Side-chain changes in a minibinder directed at a Pseudomonas DUF1851 domain-containing protein

The surface covered by the binder comprised a strand near the C-terminus of this Pseudomonas DUF1851 domain-containing protein, the neighbouring helix and several loops. It mixed hydrophobic side chains with arginines and acidic residues. The 63-residue starting binder laid a strand alongside the target's strand and rested its second helix nearby. All structures and binding effects were computational predictions, with nothing measured experimentally.

Target sequence: MDVIQAIRESWGWVGIDPIEVVGFTGFGNLMIKDGQARYWRLCPETLSCEMIAQTREALDEISKDQAFLRGWYLQPMAEQAEKMLGPLAPGEVYHFVISPVLGGEYDMSNVRCINHVEQIRFCGDLALQIRDLPDGATVRLRVVD

Starting binder sequence: QSKKDIFLTARRGKIIPEDDFDDELLYDENVIELILDSSISGRLIRYIEEYFEERGLKLRYSQ

Here is the predicted structure of the unmutated complex.
């Protein structure tokens, strides 16, 4: 399964019509161009996929914002991950095992390498389930085969 | 088919682990159940299991 198909299948519920991945980073952030030439950010860390720019020019302006760049690259964590886990193999990404949205730590005890398509699918399925979750909610995890 | 229950208290940007499961949580209809589908990635499920083991937390299996 390719990346575009995984986005369509697991994140289509947000309304994205993915056509092209225009950028990605080591923790699996994706910049996605849709069928109307608008730009979406898919963020595994925050379990979100949101339209952030309606034009390339607007995207270029957002790309100058330091808060956006910090969340996009996660540079300090990516440097630590490469040091401790090694460079990413093709098709792999660094991944927070328990999402920080659910209380996972921002440190290497909570980071592993995983296949990027698997990350996209798993995060999209989880994001759908928690889309209306209020702060402080109690959750029970159930594994199914 | 194996099913495993893990209780977490979700907070924005912070984990609040439970050291022991409270039986009231098992019966509380307001606890949100999140399904982790192992067919998507068995490797991610193993990492989640390891995450809890490394922190001395118990996995509970539903009966």
């Amino acid at each position: 399964m390719d990346v575009i198909q995984a986005i369509r299948e697991s994140w289509g519920w947000v309304g994205i019509d993915p056509i092209e991945v225009v950028g990605f980073t080591g923790f699996g952030n994706l910049m996605i161009k849709d069928g109307q030439a608008r730009y979406w950010r898919l963020c595994p860390e925050t379990l979100s996929c949101e339209m952030i720019a309606q034009t390339r020019e607007a995207l270029d302006e957002i790309s100058k914002d330091q808060a956006f760049l910090r969340g996009w690259y996660l540079q300090p964590m990516a440097e630590q991950a490469e040091k401790m886990l090694g460079p990413l193999a093709p098709g792999e990404v660094y991944h927070f095992v328990i999402s920080p949205v659910l209380g996972g730590e921002y440190d290497m005890s909570n980071v592993r390498c995983i296949n990027h398509v698997e990350q996209i699918r798993f995060c999209g399925d989880l994001a759908l389930q928690i889309r209306d979750l209020p702060d402080g909610a109690t959750v029970r995890l159930r594994v199914v085969d | 088919q194996s099913k495993k229950d893990i209780f977490l208290t979700a907070r924005r940007g912070k984990i609040i682990p439970e050291d022991d499961f409270d039986d009231e949580l098992l019966y509380d209809e307001n606890v949100i159940e999140l399904i982790l589908d192992s067919s998507i990635s068995g490797r991610l499920i193993r990492y989640i299991e390891e995450y809890f083991e490394e922190r001395g937390l118990k996995l509970r299996y539903s009966q």

Each mutant was built on, and compared with, the current lead, initially the starting design. All changes were in the binder, and residues numbered above 63 belong to the target.

With p.Leu26Ile/p.Leu36Ile, the current lead was predicted to be matched as a binder, and the changes were not kept. Binder residue 26 lost its backbone hydrogen bond to the target's Arg140. On the binder's second strand, Ile36 gave up leucine's contact with Leu141 but still packed against Phe122 and Val143 and kept its backbone bonds to Arg142 and Val144. A β-branched residue suits a strand, which may explain the tolerance.

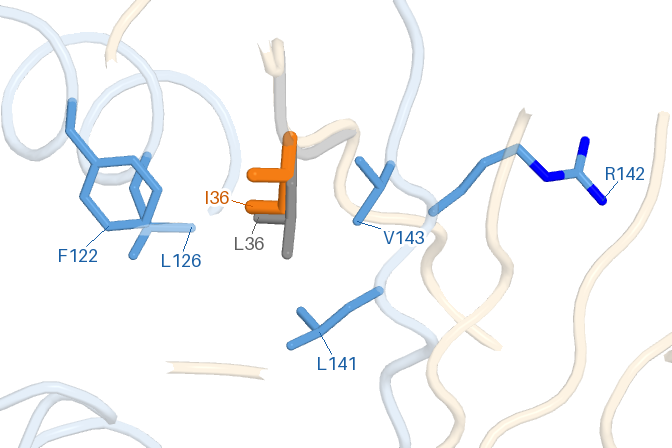
The p.Leu36Ile change near target Phe122, Leu141 and Val143, with the old side chain in gray, the new in orange and target residues in blue. The close-ups each come from a single predicted structure, whose polar contacts are dashed; some don't hold up in repeat predictions, and the text doesn't count them.

Under p.Leu25Phe/p.Ser41Ala, predicted binding was worse. The binder's Leu25 had only grazed Arg140, whereas phenylalanine lay against Thr138. In the loop before the second helix, Ala41 touched Glu118 and Phe122 but lacked the hydroxyl with which serine had bonded to Glu118. The added nonpolar contact may not have repaid that loss.

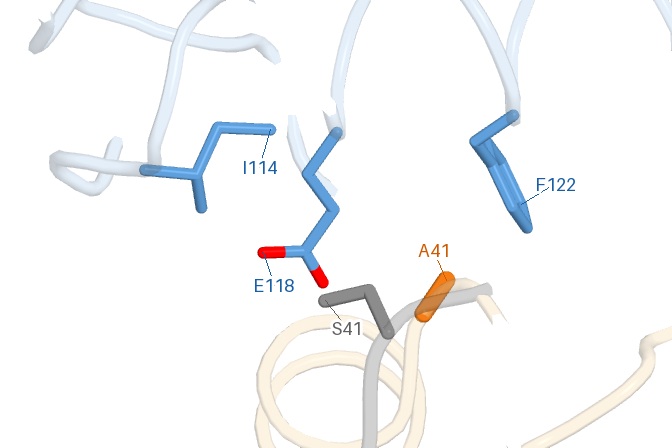
The p.Ser41Ala change near target Ile114, Glu118 and Phe122.

In silico, the affinity of p.Ile32Val/p.Leu36Ile/p.Tyr61Arg was on par with the current lead, which was retained. The binder's Val32 still met Leu133 but lost a backbone bond to Thr138, and Ile36 preserved leucine's contacts. Near the binder's C-terminus, Arg61 reached Val143 and formed a salt bridge with Asp145, where tyrosine had made no lasting contact. Gains and losses may have cancelled.

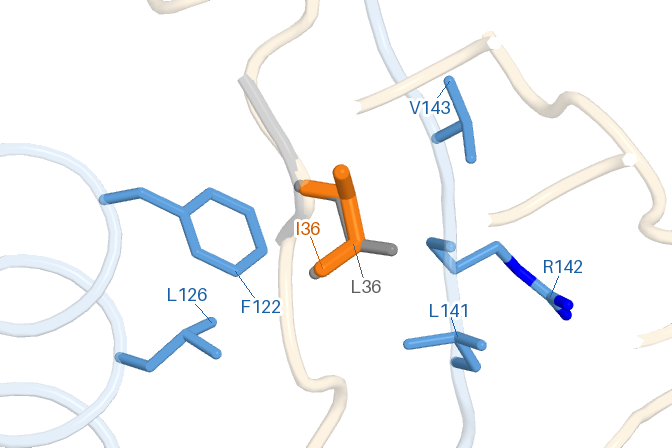
The p.Leu36Ile change among target Phe122, Leu126, Leu141, Arg142 and Val143.

There was reason to expect that p.Gln1Tyr/p.Ile40Val/p.Phe52Lys made binding weaker. Tyr1 merely brushed the target's Arg142, and the shorter Val40 no longer reached Asp125. On the binder's second helix, Phe52 had rested against Ile98 and Leu141, but lysine made no stable contact. A charged side chain probably suited this hydrophobic patch poorly.

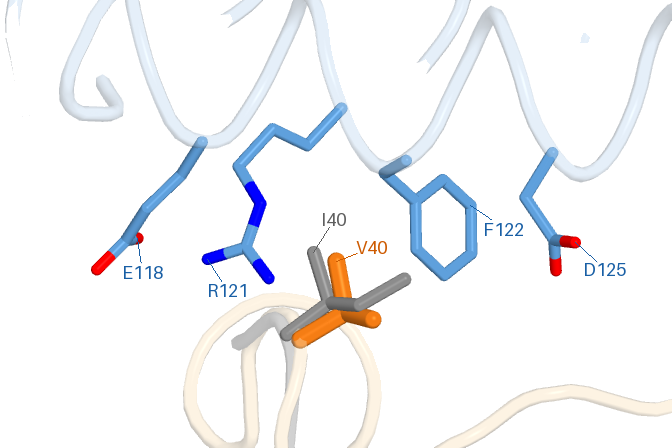
The p.Ile40Val change near target Arg121, Phe122 and Asp125.

In this model, p.Ala10Gln/p.Glu33Arg/p.Asp37Tyr appeared to leave the binder worse at binding. Gln10, like the alanine before it, touched the target only lightly, while Tyr37 gained packing against Val144. The binder's Glu33 had formed a salt bridge with Arg142, and its replacement put positive charge beside both Arg140 and Arg142. Repulsion was therefore a plausible cause.

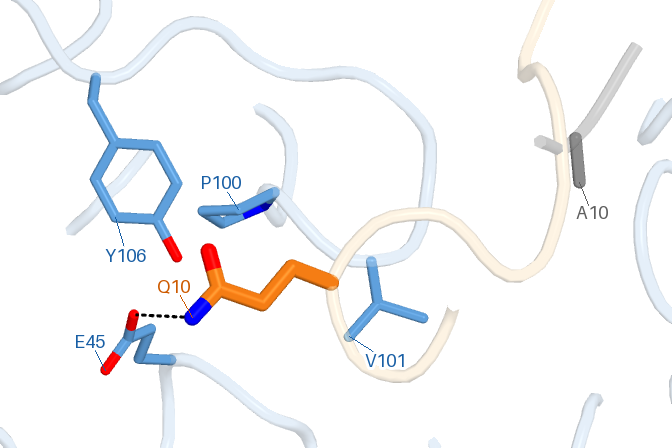
The p.Ala10Gln change near target Pro100, Val101 and Tyr106, with the old binder laid onto the new pose.

As modelled, the p.Leu25Tyr/p.Leu34Phe mutant was likely a poorer binder than the current lead. Tyr25 scarcely reached the target's Thr138. On the binder's second strand, Leu34 had nestled among Leu126, Gln129, Ile130, Val139 and Leu141. Phenylalanine exchanged Ile130 and Val139 for Phe122 and Asp125, and the bond from binder Ser41 to Glu118 disappeared. The larger ring may have disturbed the neighbouring loop.

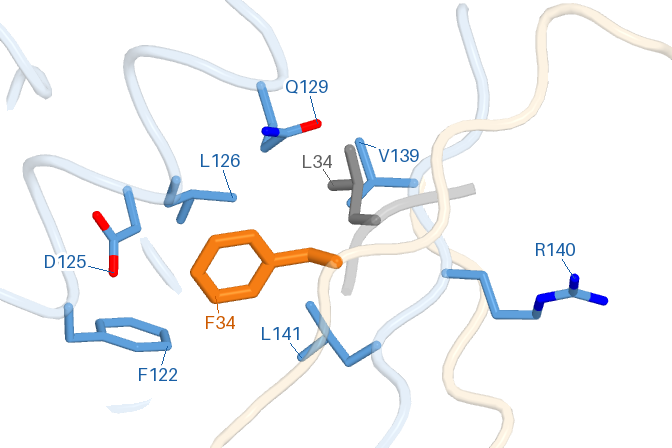
The p.Leu34Phe change among target Phe122, Leu126, Gln129, Val139 and Leu141.

Had p.Leu8Phe/p.Arg12Lys been adopted, the current lead would have been roughly matched in predicted binding, so it stayed in place. Phe8, on the binder's first strand, packed against Leu141 as leucine had, and Lys12 kept arginine's salt bridge with Asp135. Both changes conserved the chemistry that their target partners favored.

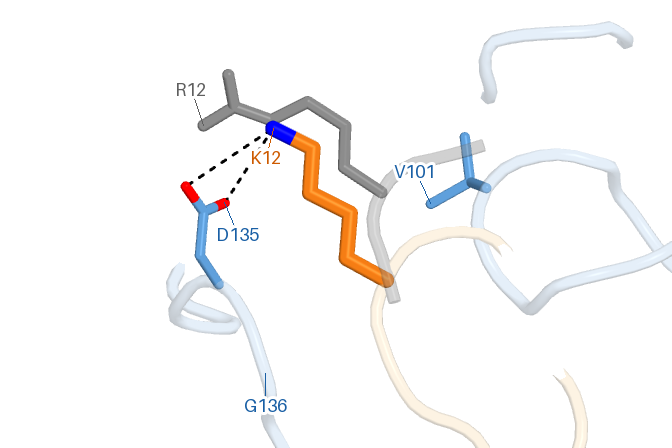
The p.Arg12Lys change near target Val101, Asp135 and Gly136.

Under p.Ala10Leu/p.Tyr47Asp, modelled binding was better, and this mutant became the current lead. Where alanine had made only glancing contacts, the binder's Leu10 packed against Ile130, Leu133 and Ala137 and formed backbone bonds with Gly136 and Ala137. Binder Asp5 also gained a salt bridge with Arg140. On the second helix, Asp47 lost tyrosine's contacts with Cys113 and Ile114 but remained against Val97 and Arg112, whose charge it complemented. Firmer seating of the first strand was an attractive explanation, although neither change was tested alone.

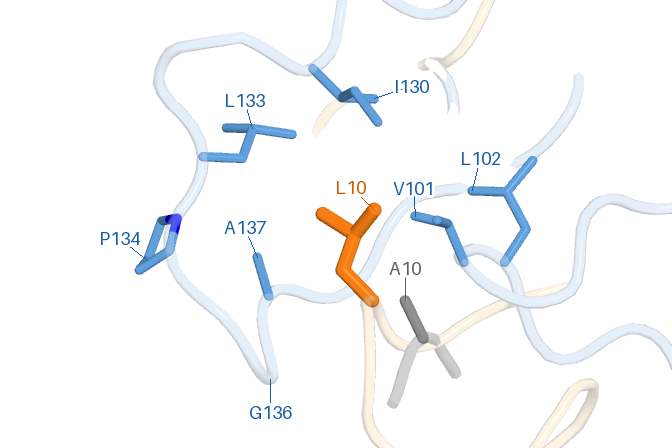
The p.Ala10Leu change near target Ile130, Leu133, Gly136 and Ala137.

In silico, the affinity of p.Glu33Asn/p.Ile40Val/p.Leu59Phe declined relative to the new lead. The binder's neutral Asn33 hydrogen-bonded to Arg140 but gave up the salt bridge with Arg142. Val40 retained Phe122 while losing Arg121 and Asp125, and Phe59 retained Val143 while losing Leu141. Weaker charge pairing and looser packing could both have contributed.

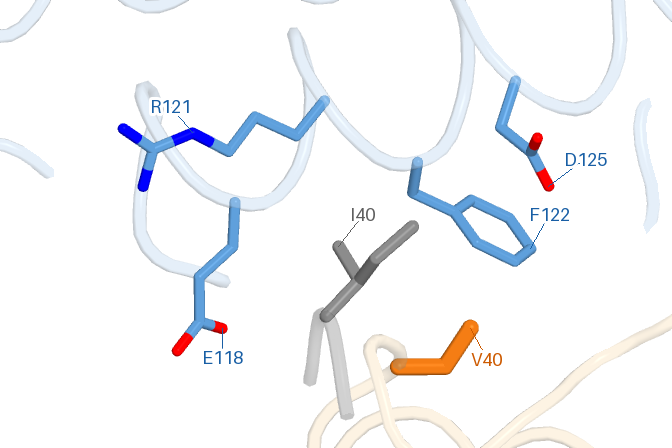
The p.Ile40Val change near target Glu118, Arg121, Phe122 and Asp125.

The p.Asp5Arg/p.Leu25Arg mutant was expected to bind more weakly. The binder's Asp5 had paired with both Arg140 and Arg142, whereas arginine brought like charge near Arg140, and adjacent binder Ile6 lost its hold on Leu141. Position 25 had no persistent target contact before or after, pointing to the charge reversal as the likelier cause.

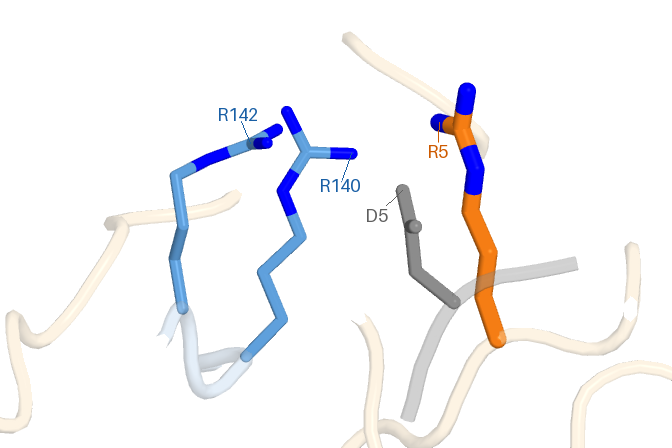
The p.Asp5Arg change beside target Arg140 and Arg142.

In this model, p.Leu8Val/p.Leu10Ala/p.Leu59Phe appeared to leave a poorer binder. Val8 kept the target's Leu141 but lost Leu102 and a backbone bond to Val139. Ala10 touched Leu102 in place of leucine's partners and lost the bonds to Gly136 and Ala137, while Phe59 made no lasting contact. The smaller side chains seemed to anchor the first strand less well.

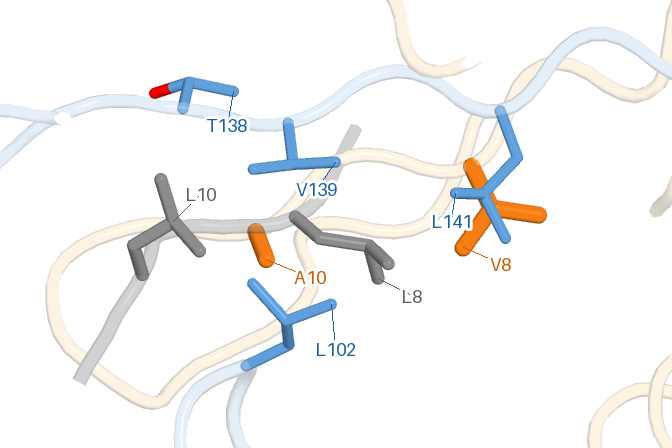
The p.Leu8Val and p.Leu10Ala changes near target Leu102, Val139 and Leu141, with the old binder laid onto the new pose.

The p.Arg11Gly/p.Leu44Gln mutant was predicted to be a poorer binder than the current lead. In the binder, Gly11 kept a backbone bond to Val101 but lost arginine's salt bridge with Asp135. Leu44 had packed against Ile114 and Phe122. Glutamine kept only the latter, adding hydrogen bonds to His95 and the Val97 backbone. Such bonds must compete with water and may not have offset the losses.

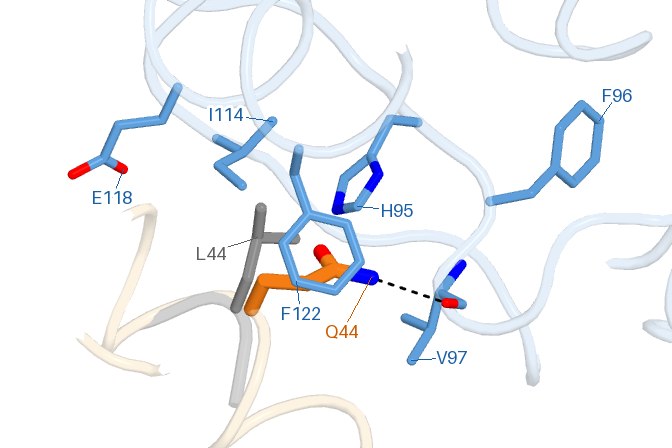
The p.Leu44Gln change among target His95, Val97, Ile114 and Phe122.

Had p.Asp37Glu/p.Leu44Asn/p.Tyr51His gone ahead, the current lead would have remained by far the better binder in prediction. The mutant could not be placed reliably on the target, so its contacts were unknown. Previously, binder Asp37 had touched Val144, Leu44 had met Ile114 and Phe122, and Tyr51 had covered Val97, Ile98 and Asn110 while hydrogen-bonding to Glu105. Smaller, more polar residues at both helical positions may have undermined that packing.

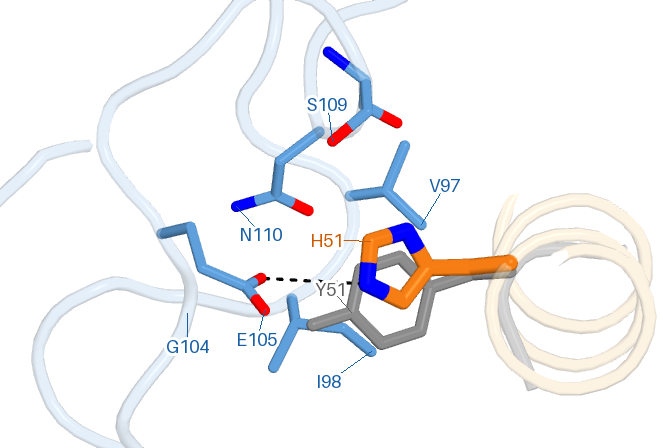
The p.Tyr51His change near target Val97, Ile98, Glu105 and Asn110.

Under p.Phe7Lys/p.Leu34Pro/p.Arg55Lys, predicted binding was far worse, again without a trustworthy bound arrangement. The binder's Phe7 had lain against Thr138 and Arg140, and Arg55 had bonded to Glu105 and Ser109. Leu34 had combined hydrophobic packing with backbone bonds to Arg140 and Arg142. Proline lacks an amide hydrogen and probably broke this strand pairing, though lysine near Arg140 could also have been unfavorable.

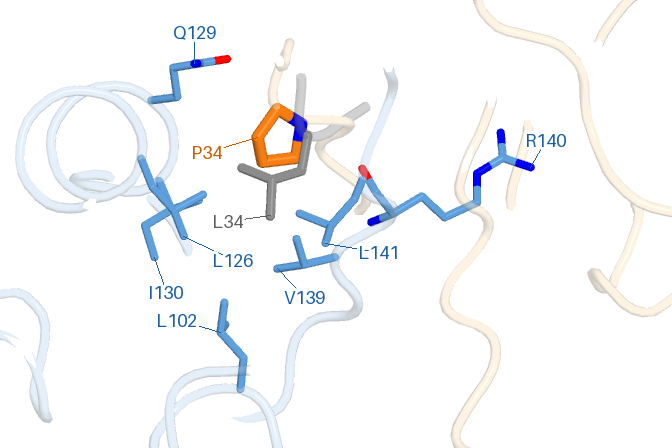
The p.Leu34Pro change near target Leu126, Val139, Arg140 and Leu141.

In silico, p.Lys14Arg/p.Ile48Ala was comparable in affinity to the current lead and was not carried forward. Binder residue 14 skimmed Leu102 and Gly103 in either form. Ile48 had packed against Val97, Ile98 and Phe122, whereas alanine hardly reached the first two. The contacts did not explain this tolerance, unless binder Leu44 compensated by meeting His95.

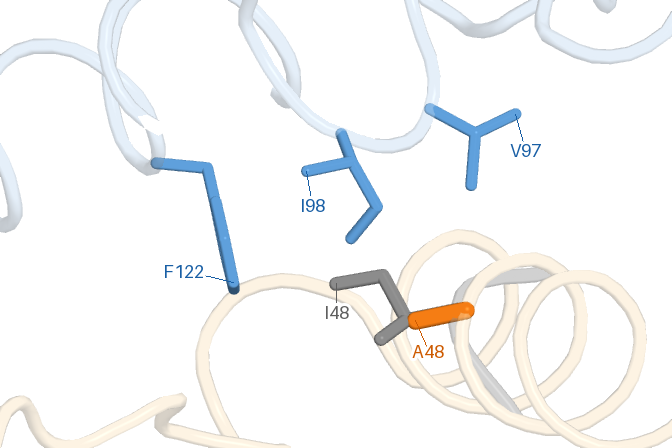
The p.Ile48Ala change facing target Val97, Ile98 and Phe122.

There was reason to expect weaker binding from p.Glu33Arg/p.Leu36Ile. The binder's Arg33 again replaced a salt bridge with like charge near Arg140 and Arg142. Ile36 lost packing against Arg142 but kept its hydrophobic partners and backbone bonds. Because isoleucine had been tolerated in earlier mutants, the charge reversal was the stronger suspect.

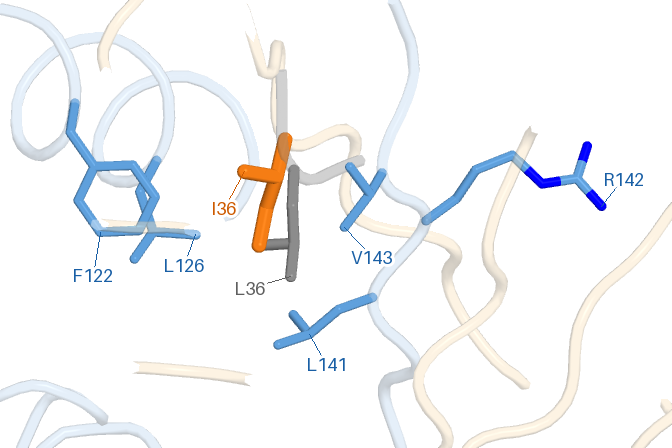
The p.Leu36Ile change near target Phe122, Leu141, Arg142 and Val143.

In this model, p.Gly42Pro/p.Arg43Glu/p.Arg60Pro appeared to improve binding, and the mutant became the current lead. The binder's Pro60 kept arginine's packing against Arg142 and backbone bond to Val143 while removing a positive charge beside Arg142. Binder Glu33 gained a salt bridge with Arg140. Pro42, like glycine, made no steady contact but may have stiffened the start of the second helix. Glu43 brought like charge near Glu118, where arginine had only brushed Cys113 and Ile114. Relief of repulsion at position 60 was plausible, but no change was isolated.

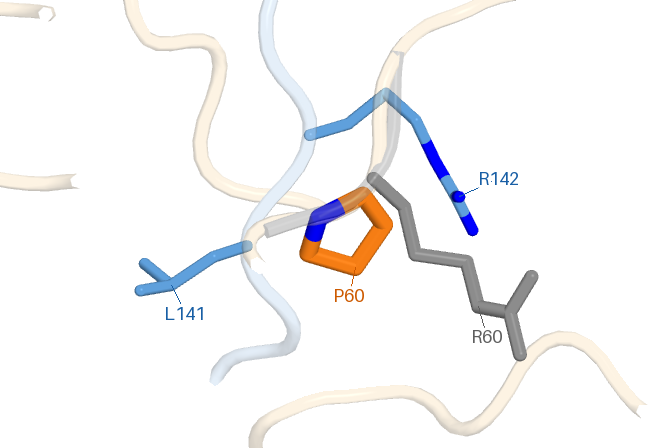
The p.Arg60Pro change beside target Leu141 and Arg142.

As computed, the p.Leu10Met/p.Gly13Ala mutant was likely a poorer binder than this lead. Met10 kept leucine's backbone bonds and its packing against the target's Val101 and Leu133, and added Ile130 and Ala137. Ala13 lost glycine's faint contact with Asp135. These contacts did not account for the decline, although methionine's flexibility or the loss of a loop glycine might have.

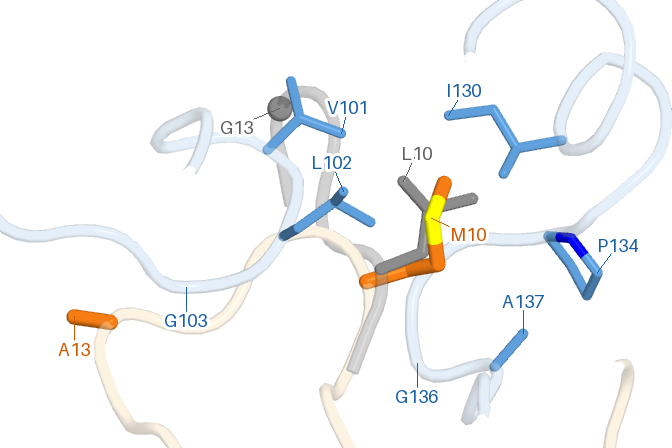
The p.Leu10Met and p.Gly13Ala changes near target Val101, Ile130, Gly136 and Ala137.

The best design overall therefore carried p.Ala10Leu/p.Gly42Pro/p.Arg43Glu/p.Tyr47Asp/p.Arg60Pro. It was predicted to bind better than the starting design, with a confidently modelled interface.

Final binder sequence: QSKKDIFLTLRRGKIIPEDDFDDELLYDENVIELILDSSISPELIRDIEEYFEERGLKLPYSQ

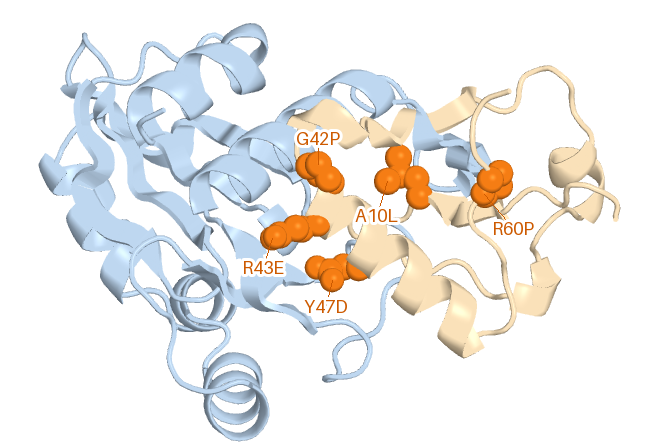
The final complex, with the target in pale blue, the binder in pale orange and side chains differing from the start as orange spheres.

Taken together, the predictions favored a binder whose two strands formed backbone bonds along target residues Gly136 to Val144, supported by leucines at binder positions 8, 10 and 34. Phenylalanine at 8 and isoleucine at 36 were tolerated. They favored acidic residues at binder positions 5 and 33, facing Arg140 and Arg142, and no positive charge at 60. Elsewhere in the binder, they supported keeping Ile40 and Leu44 against Phe122, Ser41 bonded to Glu118, the aromatic Tyr51 and Phe52 over Ile98, and Leu59 against Leu141 and Val143, whereas position 48 accepted alanine. Since changes were always combined, these preferences remained inferences. The features to avoid were positive charge beside the target's arginine pair, proline or a bulky ring at binder position 34, and polar replacements for Leu44 or Phe52.